Student: A histidine sits in a loop of the target, just past a proline and a run of acidic residues. The target is large ribosomal subunit protein eL31 from Adineta steineri, and the binder is a nanobody, numbered sequentially along its chain.

Target: MVNTKTKKGESGSSKKQITNEVVTREYSVNLHKRLHGVAFKKRAPRAVKELKKFAEKMMKTPDVRIDSKLNKEIWSQGINHVPYRVRVRLARQRNEDEDSPHKLYTLVTFVRVPSFKGLLTANVDNE

Starting binder: QVQLAESGGGLVQAGGSLRLSCAASGRTDNIYSEGWFRQAPGKERDFVAGIYVFTGRTYYADSVKGRFTITRDNYKNTLYLQMDSLKPEDTAVYYCKGRQLLPDPYRTAAVWGQGTLVTVSS

Computed backbone of the complex, before any changes:
């Protein structure tokens, strides 16, 4: 096999940066507050845009992807009934797109919860 | 499906300006990023500039920062590249590229235009 040259530098710990590239966190996002003043016919598409902005801000990645289940959840109640609050999981991962100069991306997925009472931001290790 | 068509290439003298356009047609609703690449004769295709469609965030190769500006008109589904202070080294075929988000969110697909030639004479 002549294509093993992409593996290099497993020479041990590269200090403390190992864990801060790939992280997973959960957030409760108040969509009602973020959609204040938005016409009801524009709320669902605006909610998706706000979630992308939120993920970009929290994870510091310009490459943000929305899972289809989350998108369906926001749209499933029609344009007029965007959920007041949504629980999301933000998973930052290495980008395998060689054309992109951005080494990391964030996938935003839906987390169904019975209640938002008592839920705070949580780190979820993805191992 | 999705087609990308570049226009605006041509011959320009060093120090001059040129504006490229890339019109997207077909199913454009799953394009999440677009960009410009270029290929000089005998060289590999190089990244020039990119934009994330929904946030408007732009990014550039170091060789063109401060000289080139990427913009997008979401009404027309048209991507632009304003090229200022052109140098002979900018001579290349310029390609428009879009990336589409697939149903599997871990995967994306690239769509390329046919290219437009830019020649910068000294």
């Amino acid at each position: 096999m002549v294509n093993t040259k992409t593996k290099k530098g497993e020479s041990g710990s590269s200090k403390k940066q190992i864990t801060n590239e790939v992280v997973t966190r959960e957030y409760s996002v108040n969509l009602h507050k973020r959609l204040h003043g938005v016409a009801f016919k524009k709320r669902a598409p605006r909610a998706v845009k706000e979630l992308k902005k939120f993920a970009e801000k929290m994870m510091k990645t310009p490459d943000v992807r929305i899972d289809s289940k989350l998108n369906k959840e926001i749209w499933s109640q029609g344009i007029n009934h965007v959920p007041y609050r949504v629980r999301v999981r933000l998973a930052r991962q290495r980008n395998e797109d060689e054309d992109s100069p951005h080494k990391l991306y964030t996938l935003v997925t839906f987390v169904r919860v019975p209640s938002f009472k008592g839920l705070l931001t949580a780190n979820v290790d993805n191992e | 499906q999705v087609q990308l068509a570049e226009s605006g290439g041509g011959l320009v003298q060093a120090g001059g300006s040129l504006r490229l356009s890339c019109a997207a047609s077909g199913r454009t609703d799953n394009i999440y990023s677009e960009g410009w690449f270029r290929q000089a004769p005998g060289k590999e295709r190089d990244f020039v500039a990119g934009i994330y469609v929904f946030t408007g965030r732009t990014y550039y190769a170091d060789s063109v920062k401060g000289r080139f500006t990427i913009t997008r008109d979401n009404y027309k589904n048209t991507l632009y590249l304003q090229m200022d202070s052109l140098k002979p080294e900018d001579t290349a075929v310029y390609y428009c590229k879009g990336r589409q988000l697939l149903p599997d969110p871990y995967r994306t697909a690239a769509v390329w235009g046919q290219g437009t030639l830019v020649t910068v004479s000294s």

How does the binder meet that histidine?

Tutor: Its CDR2 residues Tyr52 and Tyr59 both lie against the target's His102, while CDR3 reaches nearby strands. All structures and binding outcomes here are computer predictions, not measurements. Each round edits the best design so far, the parent sequence.

Student: I'm thinking about K97S for the binder. Is it worth it?

Tutor: Not for binding; no change is expected. The binder's Lys97, in CDR3, forms a salt bridge with the target's Asp99, whereas serine makes no lasting contact. Meanwhile the binder's Thr55 gains a hydrogen bond to the backbone of target Pro62 and touches Val64, which may offset the loss. The parent sequence keeps lysine.

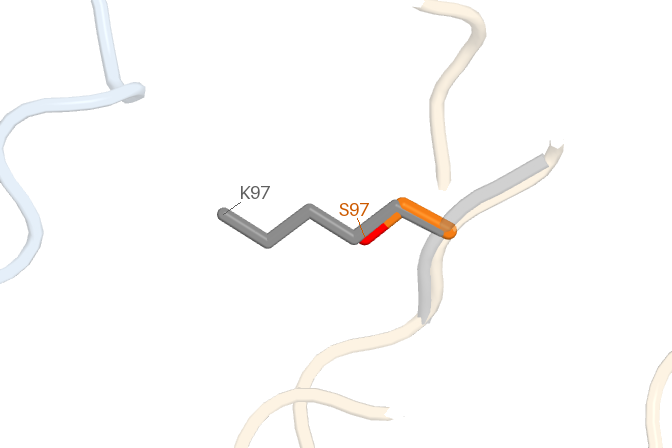
K97S, with no target residue near enough to draw; close-ups show the old side chain in gray, the new in orange and target residues in blue. These views use one predicted model apiece and draw its polar contacts as dashes; the text follows the consensus of the predictions, so the two can differ.

Student: Relative to the parent sequence, is Y52T/L101W/P105D predicted to be a tighter or a looser binder?

Tutor: Far looser, by prediction. The binder's Tyr52 rests against target Pro62, Asp63 and His102 and hydrogen-bonds to the histidine. In CDR3, Leu101 meets target Arg65 and Pro105 meets target Leu107. The variant has no reliable placement, and with these edits made together, I can't single one out.

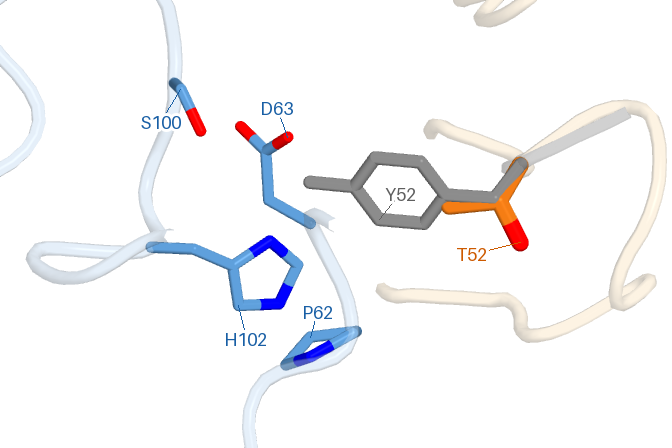
Y52T overlaid on the earlier pose, beside target Pro62, Asp63, Ser100 and His102.

Student: Good or bad for binding: Y52E/R99H/P105Y?

Tutor: Very bad, as modelled, and the pose becomes uncertain. Glutamate would put a negative charge near the target's Asp63. Histidine, mostly neutral, would hardly replace the salt bridge from binder Arg99 to target Asp97, and tyrosine is much bulkier than Pro105. Any of these could contribute.

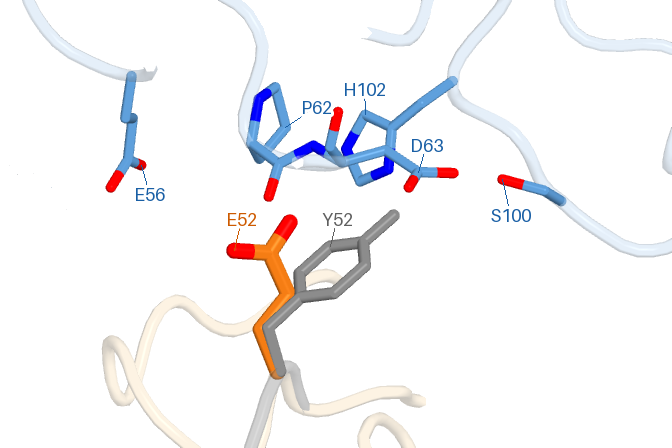
Y52E overlaid on the earlier pose, with target Glu56, Pro62, Asp63, Ser100 and His102.

Student: Is Y52N alone expected to bind the target more weakly than the parent sequence, or more strongly?

Tutor: Much more weakly, the prediction says, with no dependable pose. Asparagine can hydrogen-bond, but it probably lacks the reach and flat surface that let tyrosine span the target's Pro62 and His102.

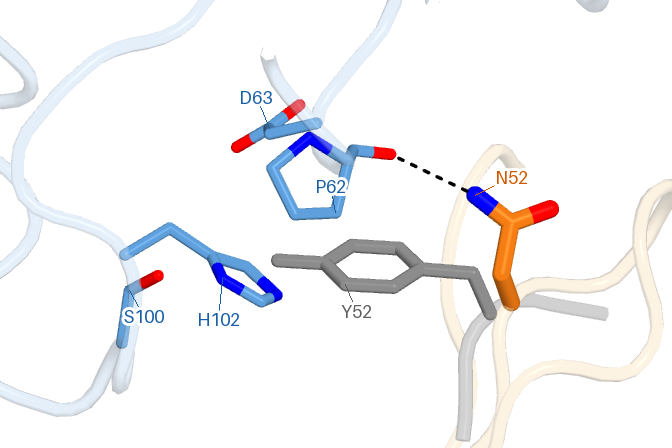
Y52N near target Pro62, Asp63, Ser100 and His102.

Student: Is Y59L worth making?

Tutor: Probably not; binding is predicted to fall sharply. The binder's Tyr59 lies against the target's Pro101 and His102, and with leucine the complex no longer settles convincingly. Aromatic faces pair well with proline and histidine rings, so hydrophobicity alone seems insufficient.

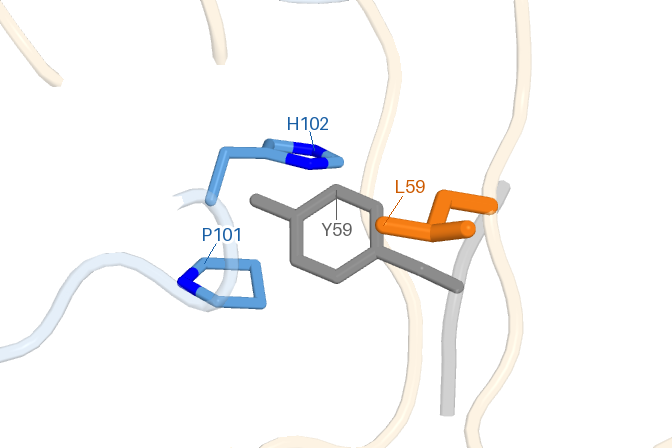
Y59L beside target Pro101 and His102.

Student: Is Y59T modelled as tighter or looser?

Tutor: Much looser in the prediction, with no clear binding arrangement. Threonine keeps a hydroxyl, but on a short branched side chain that probably cannot cover the target's Pro101 and His102.

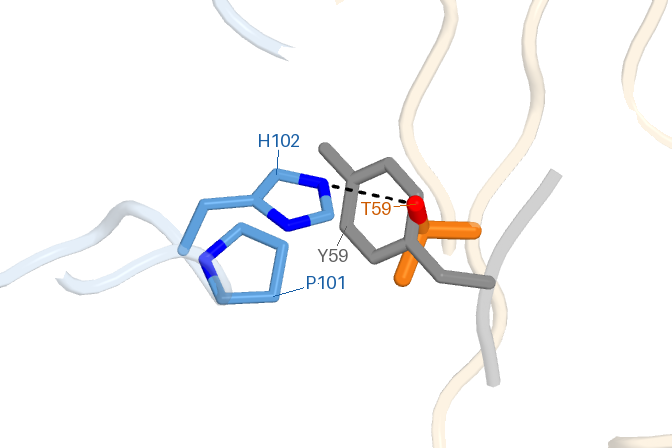
Y59T with target Pro101 and His102.

Student: And is Y59S good or bad for binding?

Tutor: It is predicted to be very bad. Serine offers even less surface to those target rings, and again no trustworthy pose emerges. A hydroxyl without the ring is apparently no substitute.

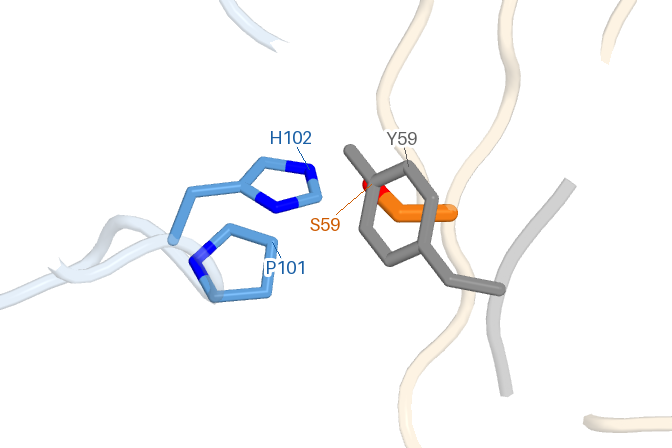
Y59S next to target Pro101 and His102.

Student: Is Y52R predicted to bind more weakly or more strongly?

Tutor: Far more weakly, as modelled. Arginine is long and could in principle pair with the target's Asp63, yet the variant cannot be placed reliably. I infer that tyrosine's rigid shape matters more here than a complementary charge.

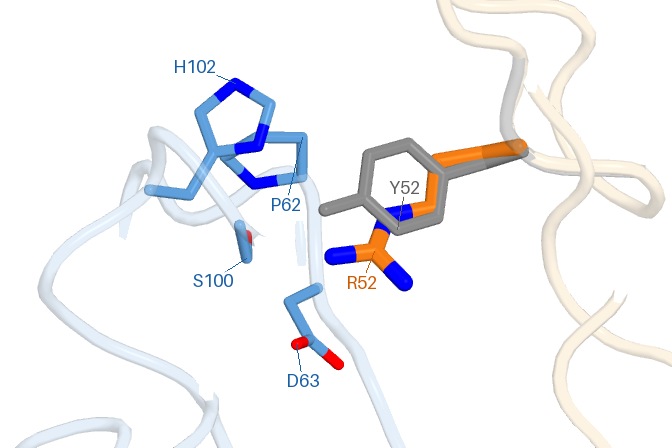
Y52R overlaid on the earlier pose, among target Pro62, Asp63, Ser100 and His102.

Student: What about T108V in CDR3? Is that worthwhile?

Tutor: Probably not; a large loss of binding is predicted. The binder's Thr108 only grazes the target's Arg65, yet swapping its hydroxyl for a methyl leaves the pose in doubt. The contacts don't explain this, though the hydroxyl might help shape CDR3.

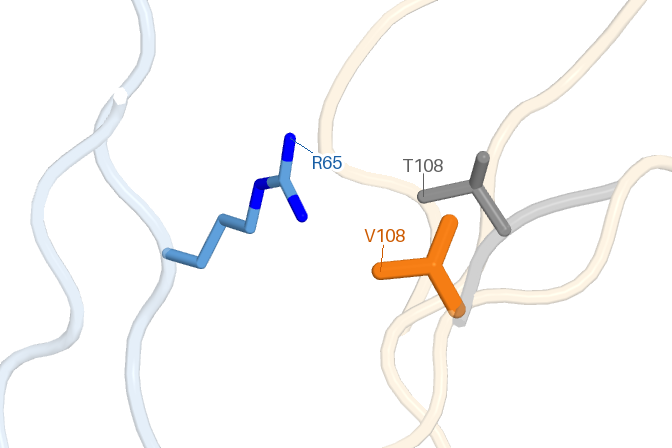
T108V near target Arg65.

Student: Is Y52T by itself expected to be tighter or looser than the parent sequence?

Tutor: Far looser, as computed, with no credible pose. Threonine is presumably too short to reach the target's His102 as tyrosine does. This edit would suffice to explain the outcome of Y52T/L101W/P105D, so that round says little about its other edits.

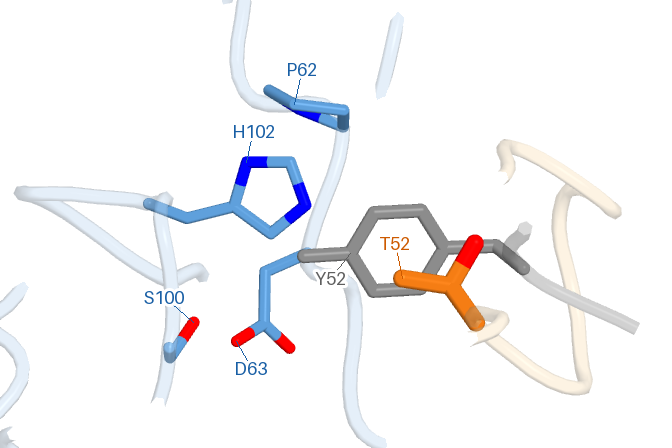
Y52T alone, with target Pro62, Asp63, Ser100 and His102.

Student: Good or bad for binding: L101N?

Tutor: Neither, by prediction. The binder's Leu101 leans on the target's Arg65, while asparagine only brushes it. That contact seems to contribute little in this design, and leucine stays.

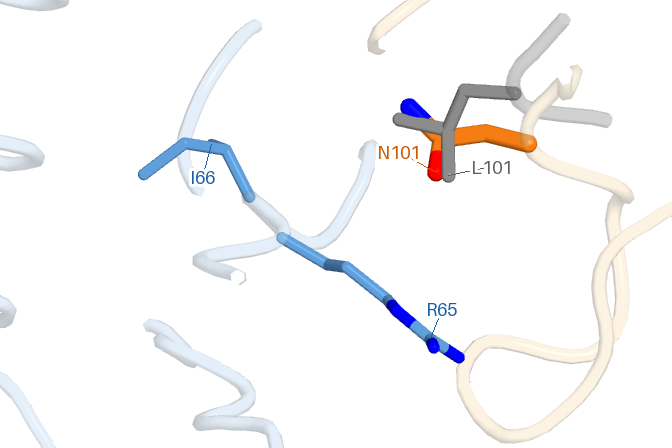
L101N beside target Arg65 and Ile66.

Student: Would Y59G make the predicted binding weaker or stronger?

Tutor: Much weaker, as computed. Glycine leaves no side chain to meet the target's Pro101 and His102 and makes the backbone more flexible. As with leucine, threonine and serine, no firm pose is found, which points to the missing ring.

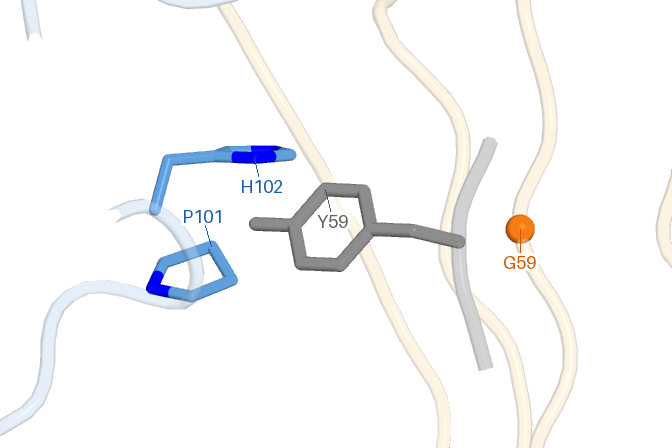
Y59G with target Pro101 and His102.

Student: I'm considering I31T in CDR1. Is it worth it?

Tutor: Probably, yes. A gain in binding is predicted, although neither isoleucine nor threonine holds a steady contact with the target. The pose shifts and hydrogen bonds appear elsewhere: binder Tyr32 to target Asp97, binder Tyr52 to target Ser100, and binder Thr55 to the backbone of target Pro62. The effect looks indirect, perhaps through how CDR1 sits. The parent sequence now carries I31T.

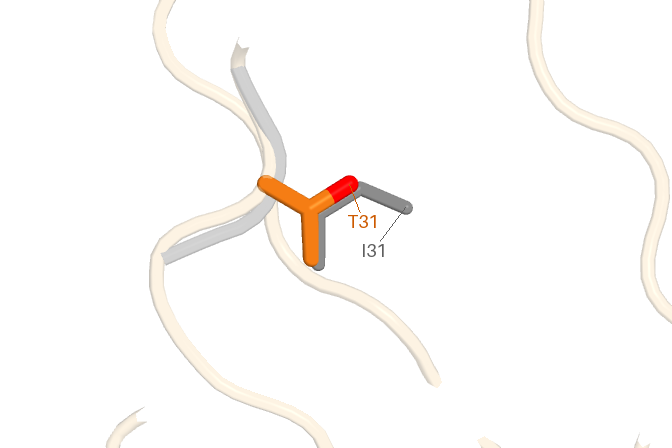
I31T, with the old binder overlaid on the new pose and no target residue near enough to draw.

Student: Relative to that parent sequence, is R57V/Y59W/Y106F predicted to be tighter or looser?

Tutor: Tighter, as modelled, so these edits all carry forward. In CDR2, Val57 gives up arginine's salt bridge to target Glu56 but still touches target Pro62. Tyr59 contacts just the target's Pro101 in the shifted pose, whereas Trp59 covers Ser100, Pro101 and His102 and hydrogen-bonds to the backbone of target Asp99. In CDR3, Phe106 keeps tyrosine's contacts with target Ala91, Gln93 and Leu107, so the hydroxyl seems dispensable.

Tryptophan's larger ring system and its NH donor offer a plausible explanation, but no edit is tested alone, so the credit belongs to the set.

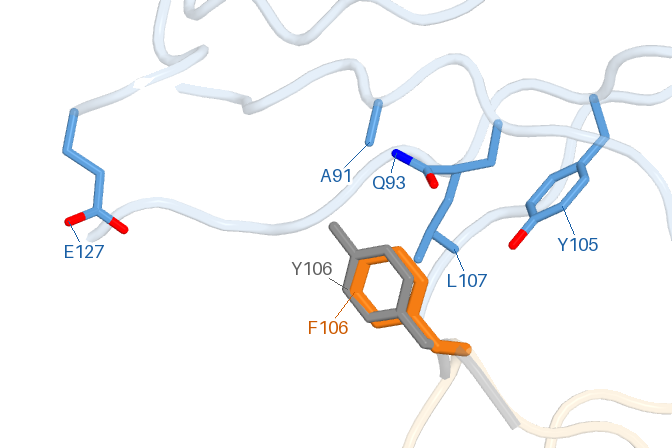
Y106F with target Ala91, Gln93, Tyr105, Leu107 and Glu127.

Student: Is L101V good or bad for binding?

Tutor: Good, by prediction, and it joins the parent sequence. Valine rests against the target's Arg65 just as leucine does, so the contacts don't account for the gain. Its compact, branched shape may fit better or steady CDR3. Asparagine's neutral result, in an earlier parent sequence, suggests that merely removing leucine is not enough.

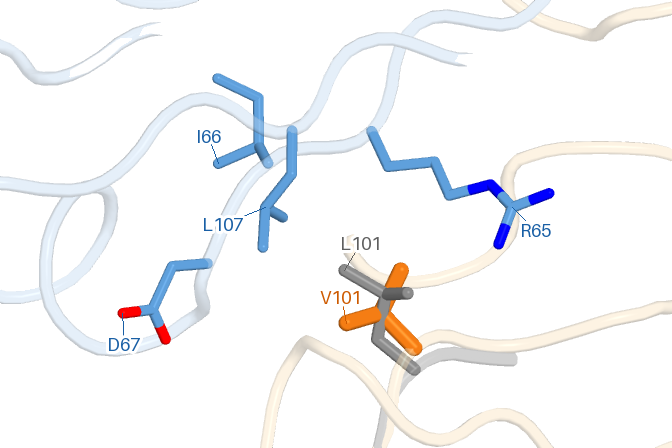
L101V among target Arg65, Ile66, Asp67 and Leu107.

Student: Which design comes out best overall?

Tutor: The one carrying I31T/R57V/Y59W/L101V/Y106F. It is predicted to bind far better than the starting binder, with a confidently modelled interface.

Final binder: QVQLAESGGGLVQAGGSLRLSCAASGRTDNTYSEGWFRQAPGKERDFVAGIYVFTGVTWYADSVKGRFTITRDNYKNTLYLQMDSLKPEDTAVYYCKGRQVLPDPFRTAAVWGQGTLVTVSS

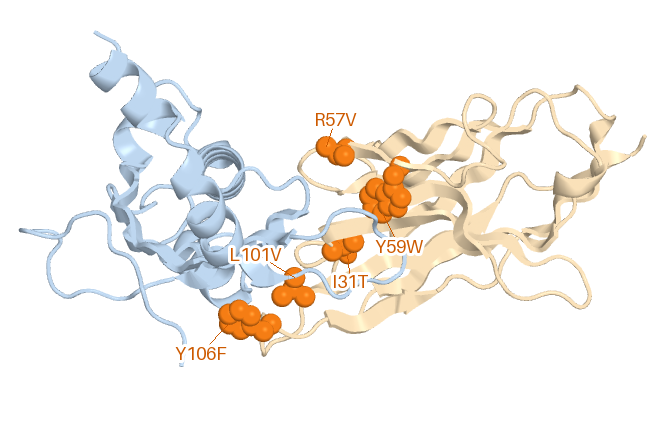
The whole final complex, with the target in pale blue, the binder in pale orange and side chains that differ from the start as orange spheres.

Student: So what does this target want from a binder?

Tutor: Above all, the predictions favor aromatic rings in CDR2 around the target's His102. At binder position 52 that means tyrosine, which reaches target Pro62 and Asp63 and hydrogen-bonds to Ser100 and His102. At position 59 it means a broad ring against target Pro101, with tryptophan in the best design.

Along the target's acidic loop, that design has binder Arg99 forming salt bridges with Asp97 and Asp99, and binder Tyr32 hydrogen-bonding to Asp97. Against the target's strands it uses nonpolar side chains: Val101 at target Arg65, and Pro105 and Phe106 at target Leu107. Threonine is favored over isoleucine at binder position 31, while the salt bridges from binder Lys97 and Arg57 appear dispensable.

The predictions argue against valine in place of the binder's Thr108, despite its slight contact, and against trading the ring at 52 or 59 for any of the small, aliphatic or charged residues tried there.